# Interface edits in a minibinder against a fibronectin type-III domain of usherin

The target was a fibronectin type-III domain of usherin.

Target sequence: SILPPSITALSAVALHLSWSVPEKSNGVIKEYQIRQVGKGLIHTDTTDRRQHTVTGLQPYTNYSFTLTACTSAGCTSSEPFLGQTLQAAPE

Starting binder sequence: GPISIADLTPEELEQLNIILFIIREDIEQGDSKEEIKKVIDAYLEALREIVARAAAAKKRKKQ

Folding the sequences together gives this model.
């Protein structure tokens, strides 16, 4: 199984995701994928940096993501995880 | 008048410090320029919101 990422709200419009290598990788990790529920694939990490900043979001809004890790033998996904952007002044 | 650090809340200072820490880590870890730019842009957006809030609060104290 794969642990979901940690999420940090950076602003009203940005969330920062960071994650750990899988507990049992069972091979060489080729990439990680971040999917946003309702939108699909938003990021592919082939550099093993294990972090990504999601931008262009709406203030005070919940977003749900999954993390997928892949070897040459296949992929495994995490459970969905939730992050919320910060508030902004009314308009 | 100009906004200083004393005009910011502890929570706002913490928010800015967290973003700066992430930028530094991204640079040290060799992240792509595109990823680093996203965090820098988040810093600039956070700062804009914070300065606007602080300026509004400072105006109210003068009244």
């Amino acid at each position: 199984s794969i642990l979901p990422p940690s999420i940090t709200a950076l602003s009203a419009v940005a969330l920062h995701l960071s994650w750990s290598v899988p507990e049992k990788s069972n091979g060489v990790i080729k990439e990680y994928q971040i999917r946003q529920v309702g939108k699909g694939l938003i990021h592919t990490d082939t550099t093993d940096r294990r972090q990504h900043t999601v931008t262009g979001l709406q203030p005070y809004t919940n977003y749900s993501f999954t993390l997928t890790a892949c070897t040459s033998a296949g992929c495994t996904s995490s459970e969905p995880f939730l992050g919320q952007t910060l508030q902004a002044a009314p308009e | 008048g100009p906004i200083s650090i004393a005009d910011l809340t502890p929570e706002e200072l913490e928010q800015l410090n967290i973003i700066l820490f992430i930028i530094r880590e991204d640079i040290e870890q060799g992240d792509s320029k595109e990823e680093i730019k996203k965090v820098i842009d988040a810093y600039l957006e956070a700062l804009r919101e914070i300065v606007a809030r602080a300026a509004a609060a400072k105006k109210r104290k003068k009244q």

All structures and outcomes described here were predicted computationally, and none was tested by experiment.

(1) The binder edits Ile22Thr, Gln29Trp and Glu49Met were predicted to be strongly unfavorable for binding. In the starting design, which served as the baseline, Ile22 and Gln29 on the first helix had rested against target His16 and Arg49, respectively. The variant could not be placed reliably on the target, so a loss of nonpolar packing at position 22 or crowding by tryptophan remained only possible explanations.

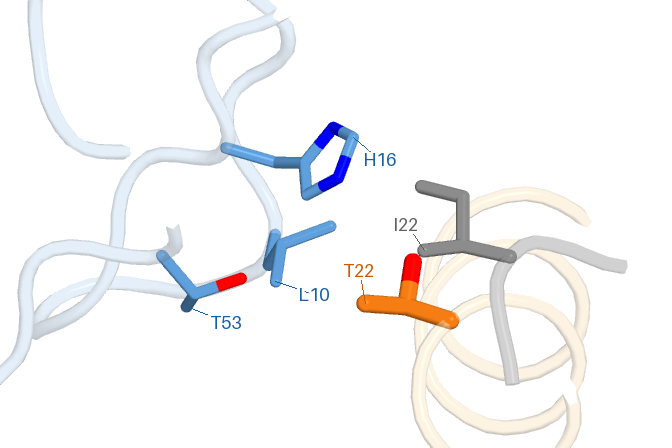
Ile22Thr beside target Leu10, His16 and Thr53, with the old side chain in gray, the new one in orange and target residues in blue. Each close-up shows one of several predicted models, with close polar atoms joined by dashes; the text goes by what most predictions agree on, which may be fewer bonds.

(2) With Glu11Ala, Glu25Asp and Asp26Gln, the predicted hold of the binder on the target tightened. On the first helix, Glu25 had only grazed target Arg49, whereas the shorter Asp25 formed a salt bridge with it, suggesting a better-placed carboxylate. Binder position 26 shifted its faint contact from target Gln51 to Arg49, and position 11 had no lasting contact in either form. All three edits entered the baseline.

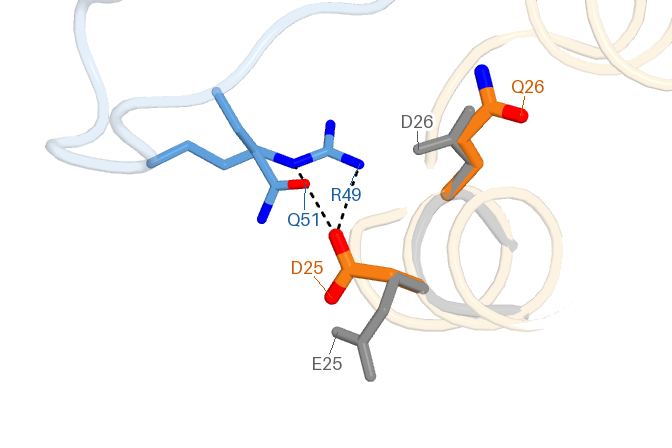
Glu25Asp and Asp26Gln near target Arg49 and Gln51.

(3) Relative to the baseline, Ile22Leu, Gln26Arg and Asp31Tyr greatly reduced predicted binding. Binder Ile22 had lain against target Leu10 and His16, and Asp31, in the loop between the helices, had paired with target Arg49. No dependable arrangement emerged for the variant. Removing an acid while adding a positive charge near that arginine plausibly spoiled the local charge balance.

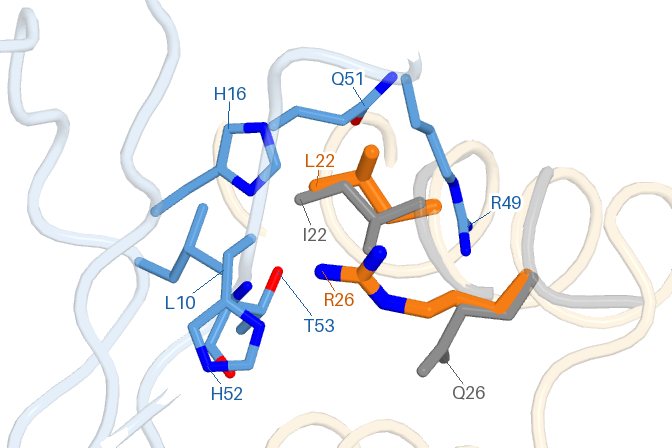
Ile22Leu and Gln26Arg with target Leu10, His16, Arg49 and Gln51.

(4) Modelled engagement of the target by the Gln15Ile, Val39Thr and Glu49Phe design waned sharply. In the baseline, Gln15 and Glu49 had hydrogen-bonded to the target backbone at Leu10 and Ala89, respectively, and Val39 had met target Thr53. Isoleucine and phenylalanine side chains lack hydrogen-bonding groups, which may have mattered, but the new complex was too uncertain to show it.

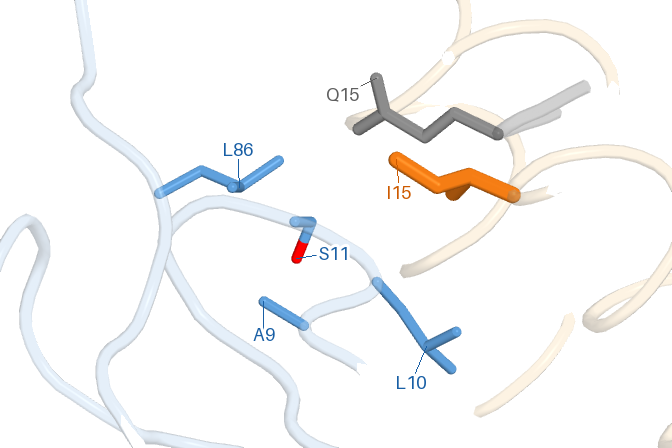
Gln15Ile near target Ala9, Leu10, Ser11 and Leu86.

(5) Asp31Trp with Val39His was computed to be highly unfavorable for binding. The pair removed the loop's salt bridge to target Arg49 and put a polar ring on the second helix where valine had adjoined target Thr53. Either could have been costly, although the binder found no well-defined position from which to judge.

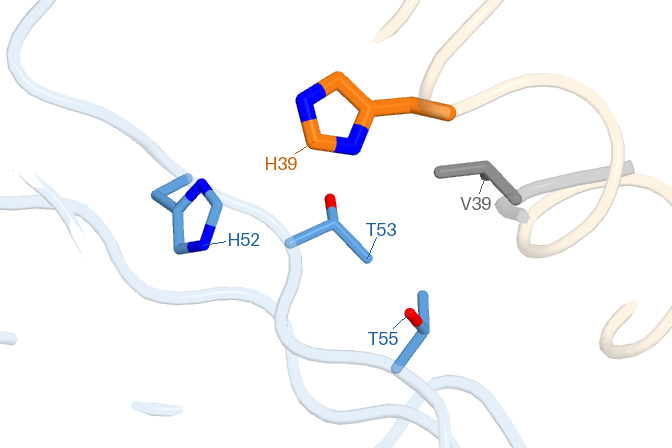
Val39His beside target His52, Thr53 and Thr55.

(6) With Asp31Gln, Glu45Trp and Glu49Trp, the binder's predicted hold loosened. Asp31 had paired with target Arg49, while on the second helix Glu45 had leaned on target Val13 and Glu49 had engaged target Ala88 and Ala89. The new contacts could not be established. The lost charge pair and the bulk of the indole rings against these target loops were both possible causes.

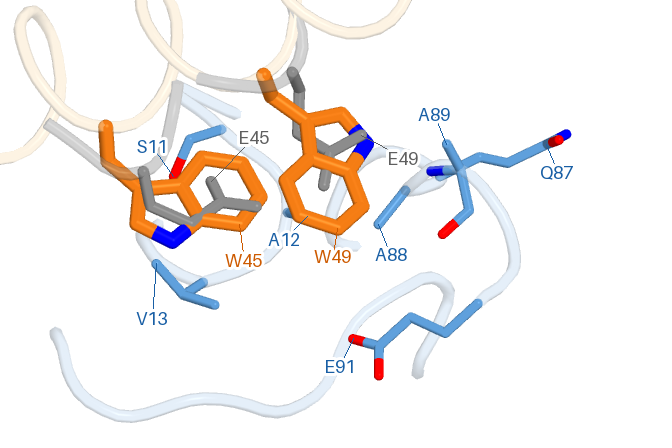
Glu45Trp and Glu49Trp with target Ser11, Val13, Ala88 and Ala89.

(7) The effect of Ile18Gln and Ala52Lys was to improve predicted binding over the baseline. On the first helix, Ile18 had scarcely reached target Leu10, but Gln18 settled against it, perhaps because its unbranched chain extended farther. On the second helix, Lys52 brushed target Ala89, where alanine had made no persistent contact. Both edits were carried forward.

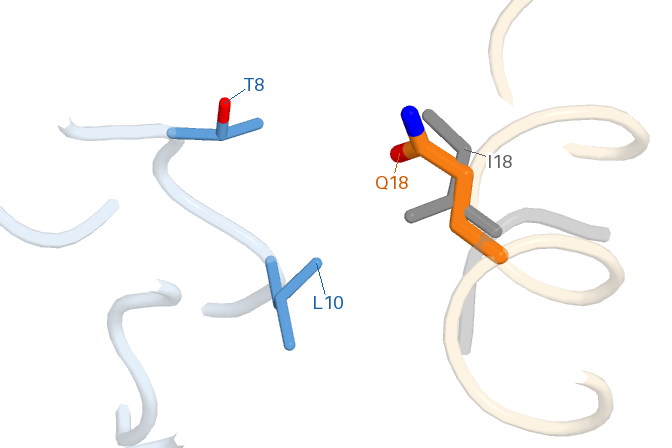
Ile18Gln next to target Thr8 and Leu10.

(8) Predicted engagement by the Lys38Ala, Ile40Val and Ala55Arg design persisted essentially unchanged. On the second helix, Ala38 met target Thr55 as lysine had, suggesting that this contact did not need a long, charged side chain. Binder positions 40 and 55 had no stable contact before or after. The baseline was left as it was.

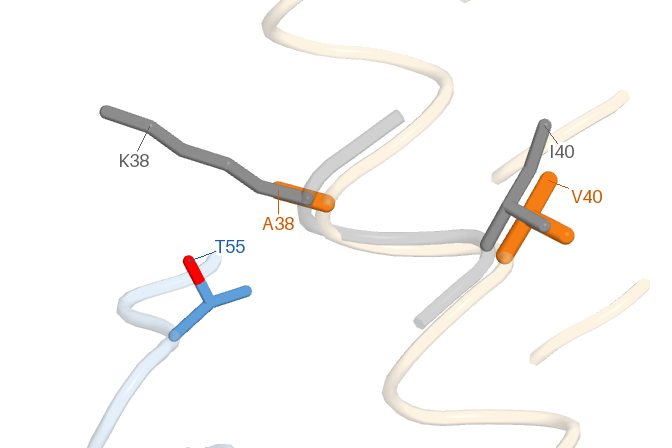
Lys38Ala and Ile40Val shown with target Thr55.

(9) Asp25Ala, Gln29Ile and Val39Phe were markedly unfavorable for predicted binding. Binder Asp25 had formed a salt bridge with target Arg49, Gln29 had lain along the same arginine, and Val39 had touched target Thr53. The variant had no trustworthy placement, but the missing carboxylate and an oversized ring at position 39 were reasonable suspects.

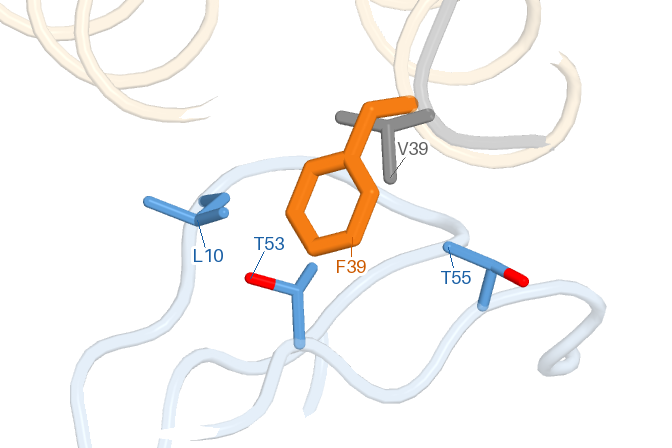
Val39Phe near target Leu10, Thr53 and Thr55.

(10) With Ile19Thr and Lys38Ala, the modelled hold on the target tightened greatly. On the first helix, Thr19 only skimmed target Leu10, against which isoleucine had packed, and binder position 38 moved from target Thr55 to Thr53. Elsewhere, binder Asp31 gained packing with target Arg49 and Ala42 with target Leu10, and Glu45 hydrogen-bonded to target Ser11, while Gln15 and Ile22 ceased packing against Leu10. The smaller side chains may have let the helices reseat. Lys38Ala had brought no evident gain in design 8, which hinted at a role for Thr19, but neither edit was tested alone. Both joined the baseline.

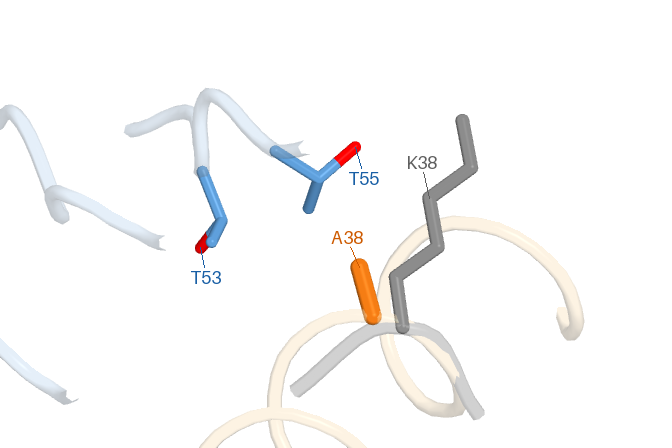
Lys38Ala beside target Thr53 and Thr55.

(11) Compared with this baseline, Asp25Phe and Ala42Arg severely reduced computed binding. Phenylalanine could not replace the salt bridge from Asp25 to target Arg49, and arginine brought length and charge where Ala42 had sat against nonpolar target Leu10. These explanations were tentative, since the binder's position was unresolved.

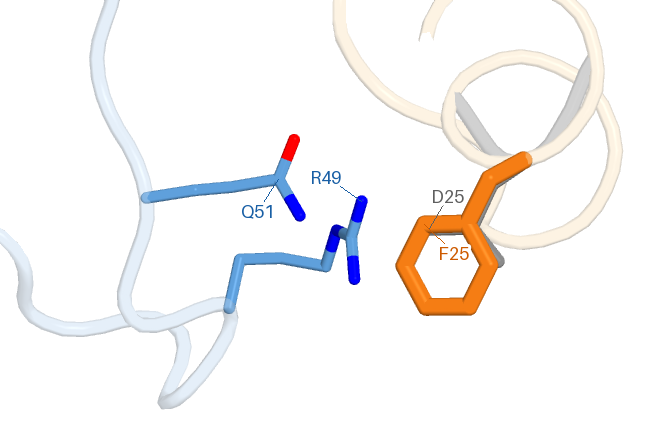
Asp25Phe near target Arg49 and Gln51.

(12) Engagement by the Gln15Phe and Glu35Asn design was predicted to wane steeply. Binder Gln15 had hydrogen-bonded to the backbone of target Leu10, and Glu35, on the second helix, to target His52. Phenylalanine offered no polar group and asparagine may have been too short, although no reliable complex was available to confirm either idea.

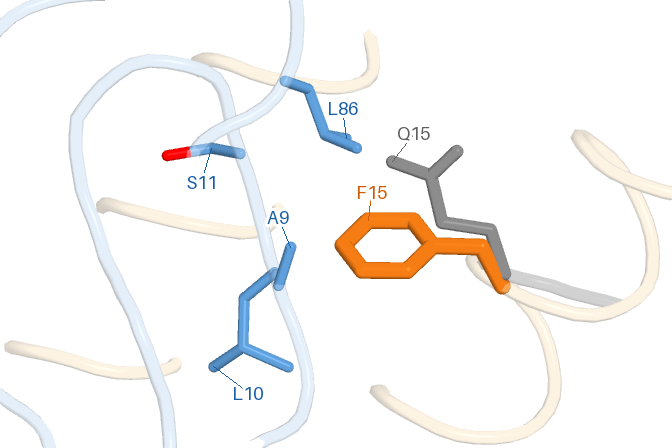
Gln15Phe with target Ala9, Leu10, Ser11 and Leu86.

(13) Gln26Ser, Glu45Val and Glu49Phe were very unfavorable for modelled binding. Binder Val45 packed against target Ser11 and Val13, and Phe49 against target Ala12 and Ala88, but the glutamates' hydrogen bonds to target Ser11 and the Ala89 backbone were gone. Binder Ser26 stayed marginal, and Ala38 lost target Thr53. Nonpolar packing along these loops apparently did not repay what was given up.

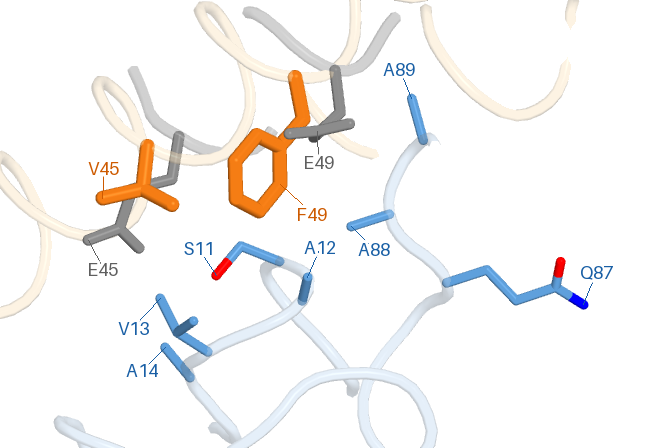
Glu45Val and Glu49Phe among target Ser11, Ala12, Val13, Ala88 and Ala89.

(14) With Glu35Thr, Ala38Tyr and Ala42Thr, the expected hold on the target loosened drastically. The edits shortened the hydrogen-bond partner of target His52 and enlarged the alanines facing target Thr53 and Leu10. Added bulk may have kept the second helix from approaching the target's strands, though the variant's placement was too doubtful to tell.

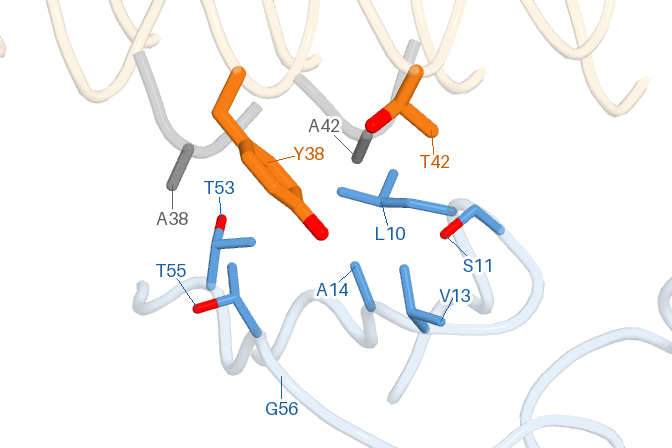
Ala38Tyr and Ala42Thr near target Leu10, Ala14, Thr53 and Thr55.

(15) Asp25Gln with Ala42Gln reduced predicted binding far below the baseline. Neutral Gln25 lost the salt bridge to target Arg49 and found no regular partner. Gln42 kept contact with target Leu10, reached Ala14 and hydrogen-bonded to Ser11, but binder Glu45 lost its own bond to that serine. Packing by binder Asp31 and Ala38 also lapsed, so the new contacts seemed a poor exchange for the old.

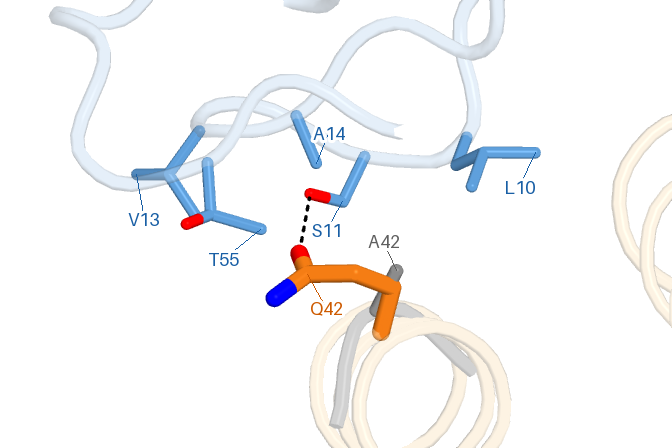
Ala42Gln beside target Leu10, Ser11 and Ala14.

(16) Computed engagement by the Ile5Arg, Glu49Gln and Ala55Arg design intensified. Gln49 preserved the packing against target Ala88 and the hydrogen bond to the Ala89 backbone, so neither appeared to need a negative charge. Neither arginine contacted the target consistently, and binder Glu45 traded its hydrogen bond to target Ser11 for packing and left target Val13. The contacts did not explain the gain. All three edits passed into the baseline.

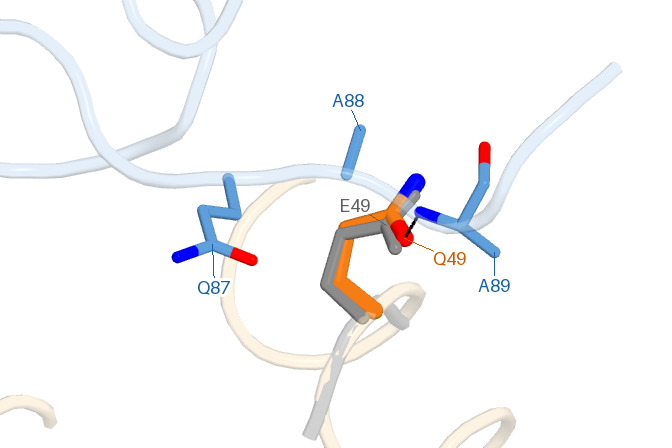
Glu49Gln next to target Gln87, Ala88 and Ala89.

(17) Gln29Met, Asp31Leu and Glu45Gln were predicted to be unfavorable for binding. Met29 and Leu31 still lay against target Arg49, and Gln45 against target Ser11, but the salt bridges from binder positions 25 and 31 both disappeared, as did the bond from Glu35 to target His52. Binder Gln26 gained a hydrogen bond to target Gln51, and Val39 replaced Ala38 against target Thr53. Packing around the arginine seemed an inadequate substitute for pairing with its charge.

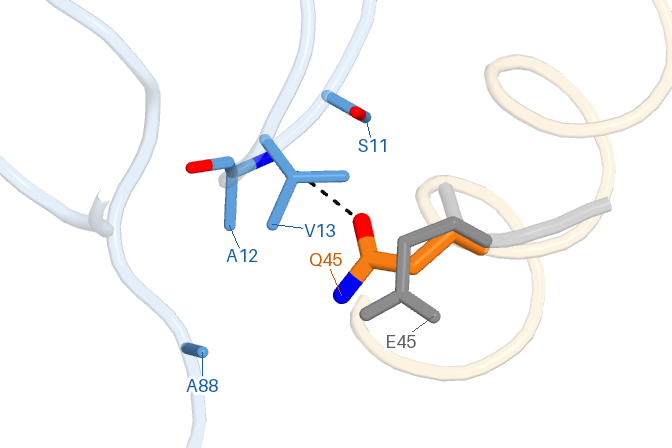
Glu45Gln with target Ser11, Ala12, Val13 and Ala88.

(18) With Val39Ile and Glu45Asn, the predicted hold loosened greatly. Ile39 kept valine's contact with target Leu10 and added Thr53, while Asn45 kept target Ser11 and added Val13. Binder Gln15 and Gln26 also gained contacts, with target Leu86 and Gln51, respectively. These changes offered no explanation for the decline, and the baseline stood.

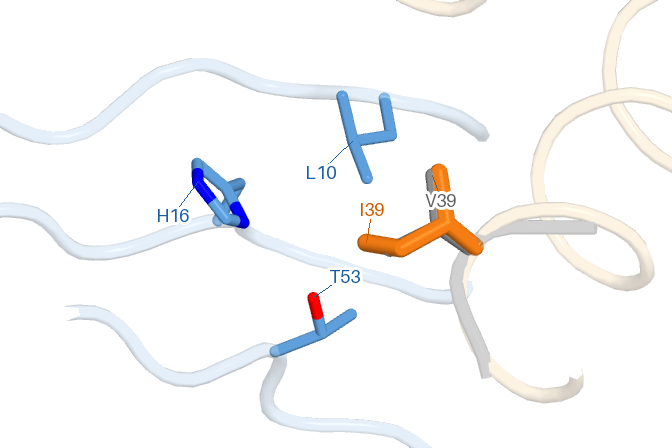
Val39Ile near target Leu10, His16 and Thr53.

The best binder overall was design 16, which had a confidently modelled interface and was predicted to bind far better than the starting design. It carried Ile5Arg, Glu11Ala, Ile18Gln, Ile19Thr, Glu25Asp, Asp26Gln, Lys38Ala, Glu49Gln, Ala52Lys and Ala55Arg.

Final binder sequence: GPISRADLTPAELEQLNQTLFIIRDQIEQGDSKEEIKAVIDAYLEALRQIVKRARAAKKRKKQ

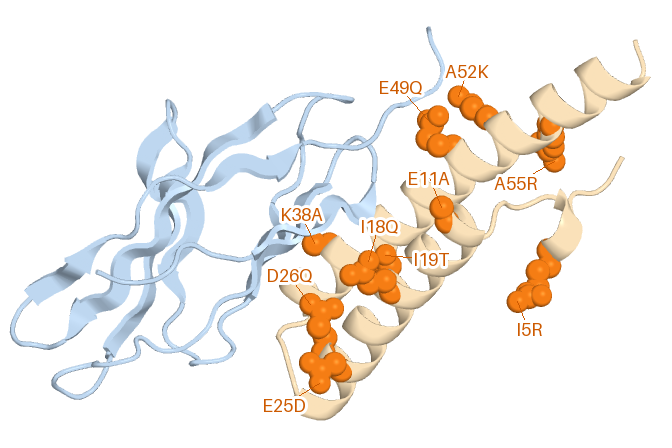
The whole final complex, with the target in pale blue, the binder in pale orange and side chains that differ from the start as orange spheres.

Because edits always came in groups, the preferences of single positions remained inferences. The predictions favored aspartates at binder positions 25 and 31 to pair with target Arg49, with Gln29 alongside. Across the target's strands they favored Ile22 against His16 and compact side chains on the second helix: Ala38 against Thr53, Val39 and Ala42 against Leu10, and the never-edited Ala46 against Ser11. Polar binder residues completed the interface, with Gln15 bonded to the target backbone at Leu10, Gln18 and Thr19 nearby, Glu35 bonded to target His52, Glu45 beside target Ser11, and Gln49 bonded to the target backbone at Ala89. The predictions disfavored designs that removed either acid facing Arg49, enlarged the compact side chains of the second helix, or exchanged hydrogen-bonding residues for aromatic or aliphatic ones, even when new packing appeared.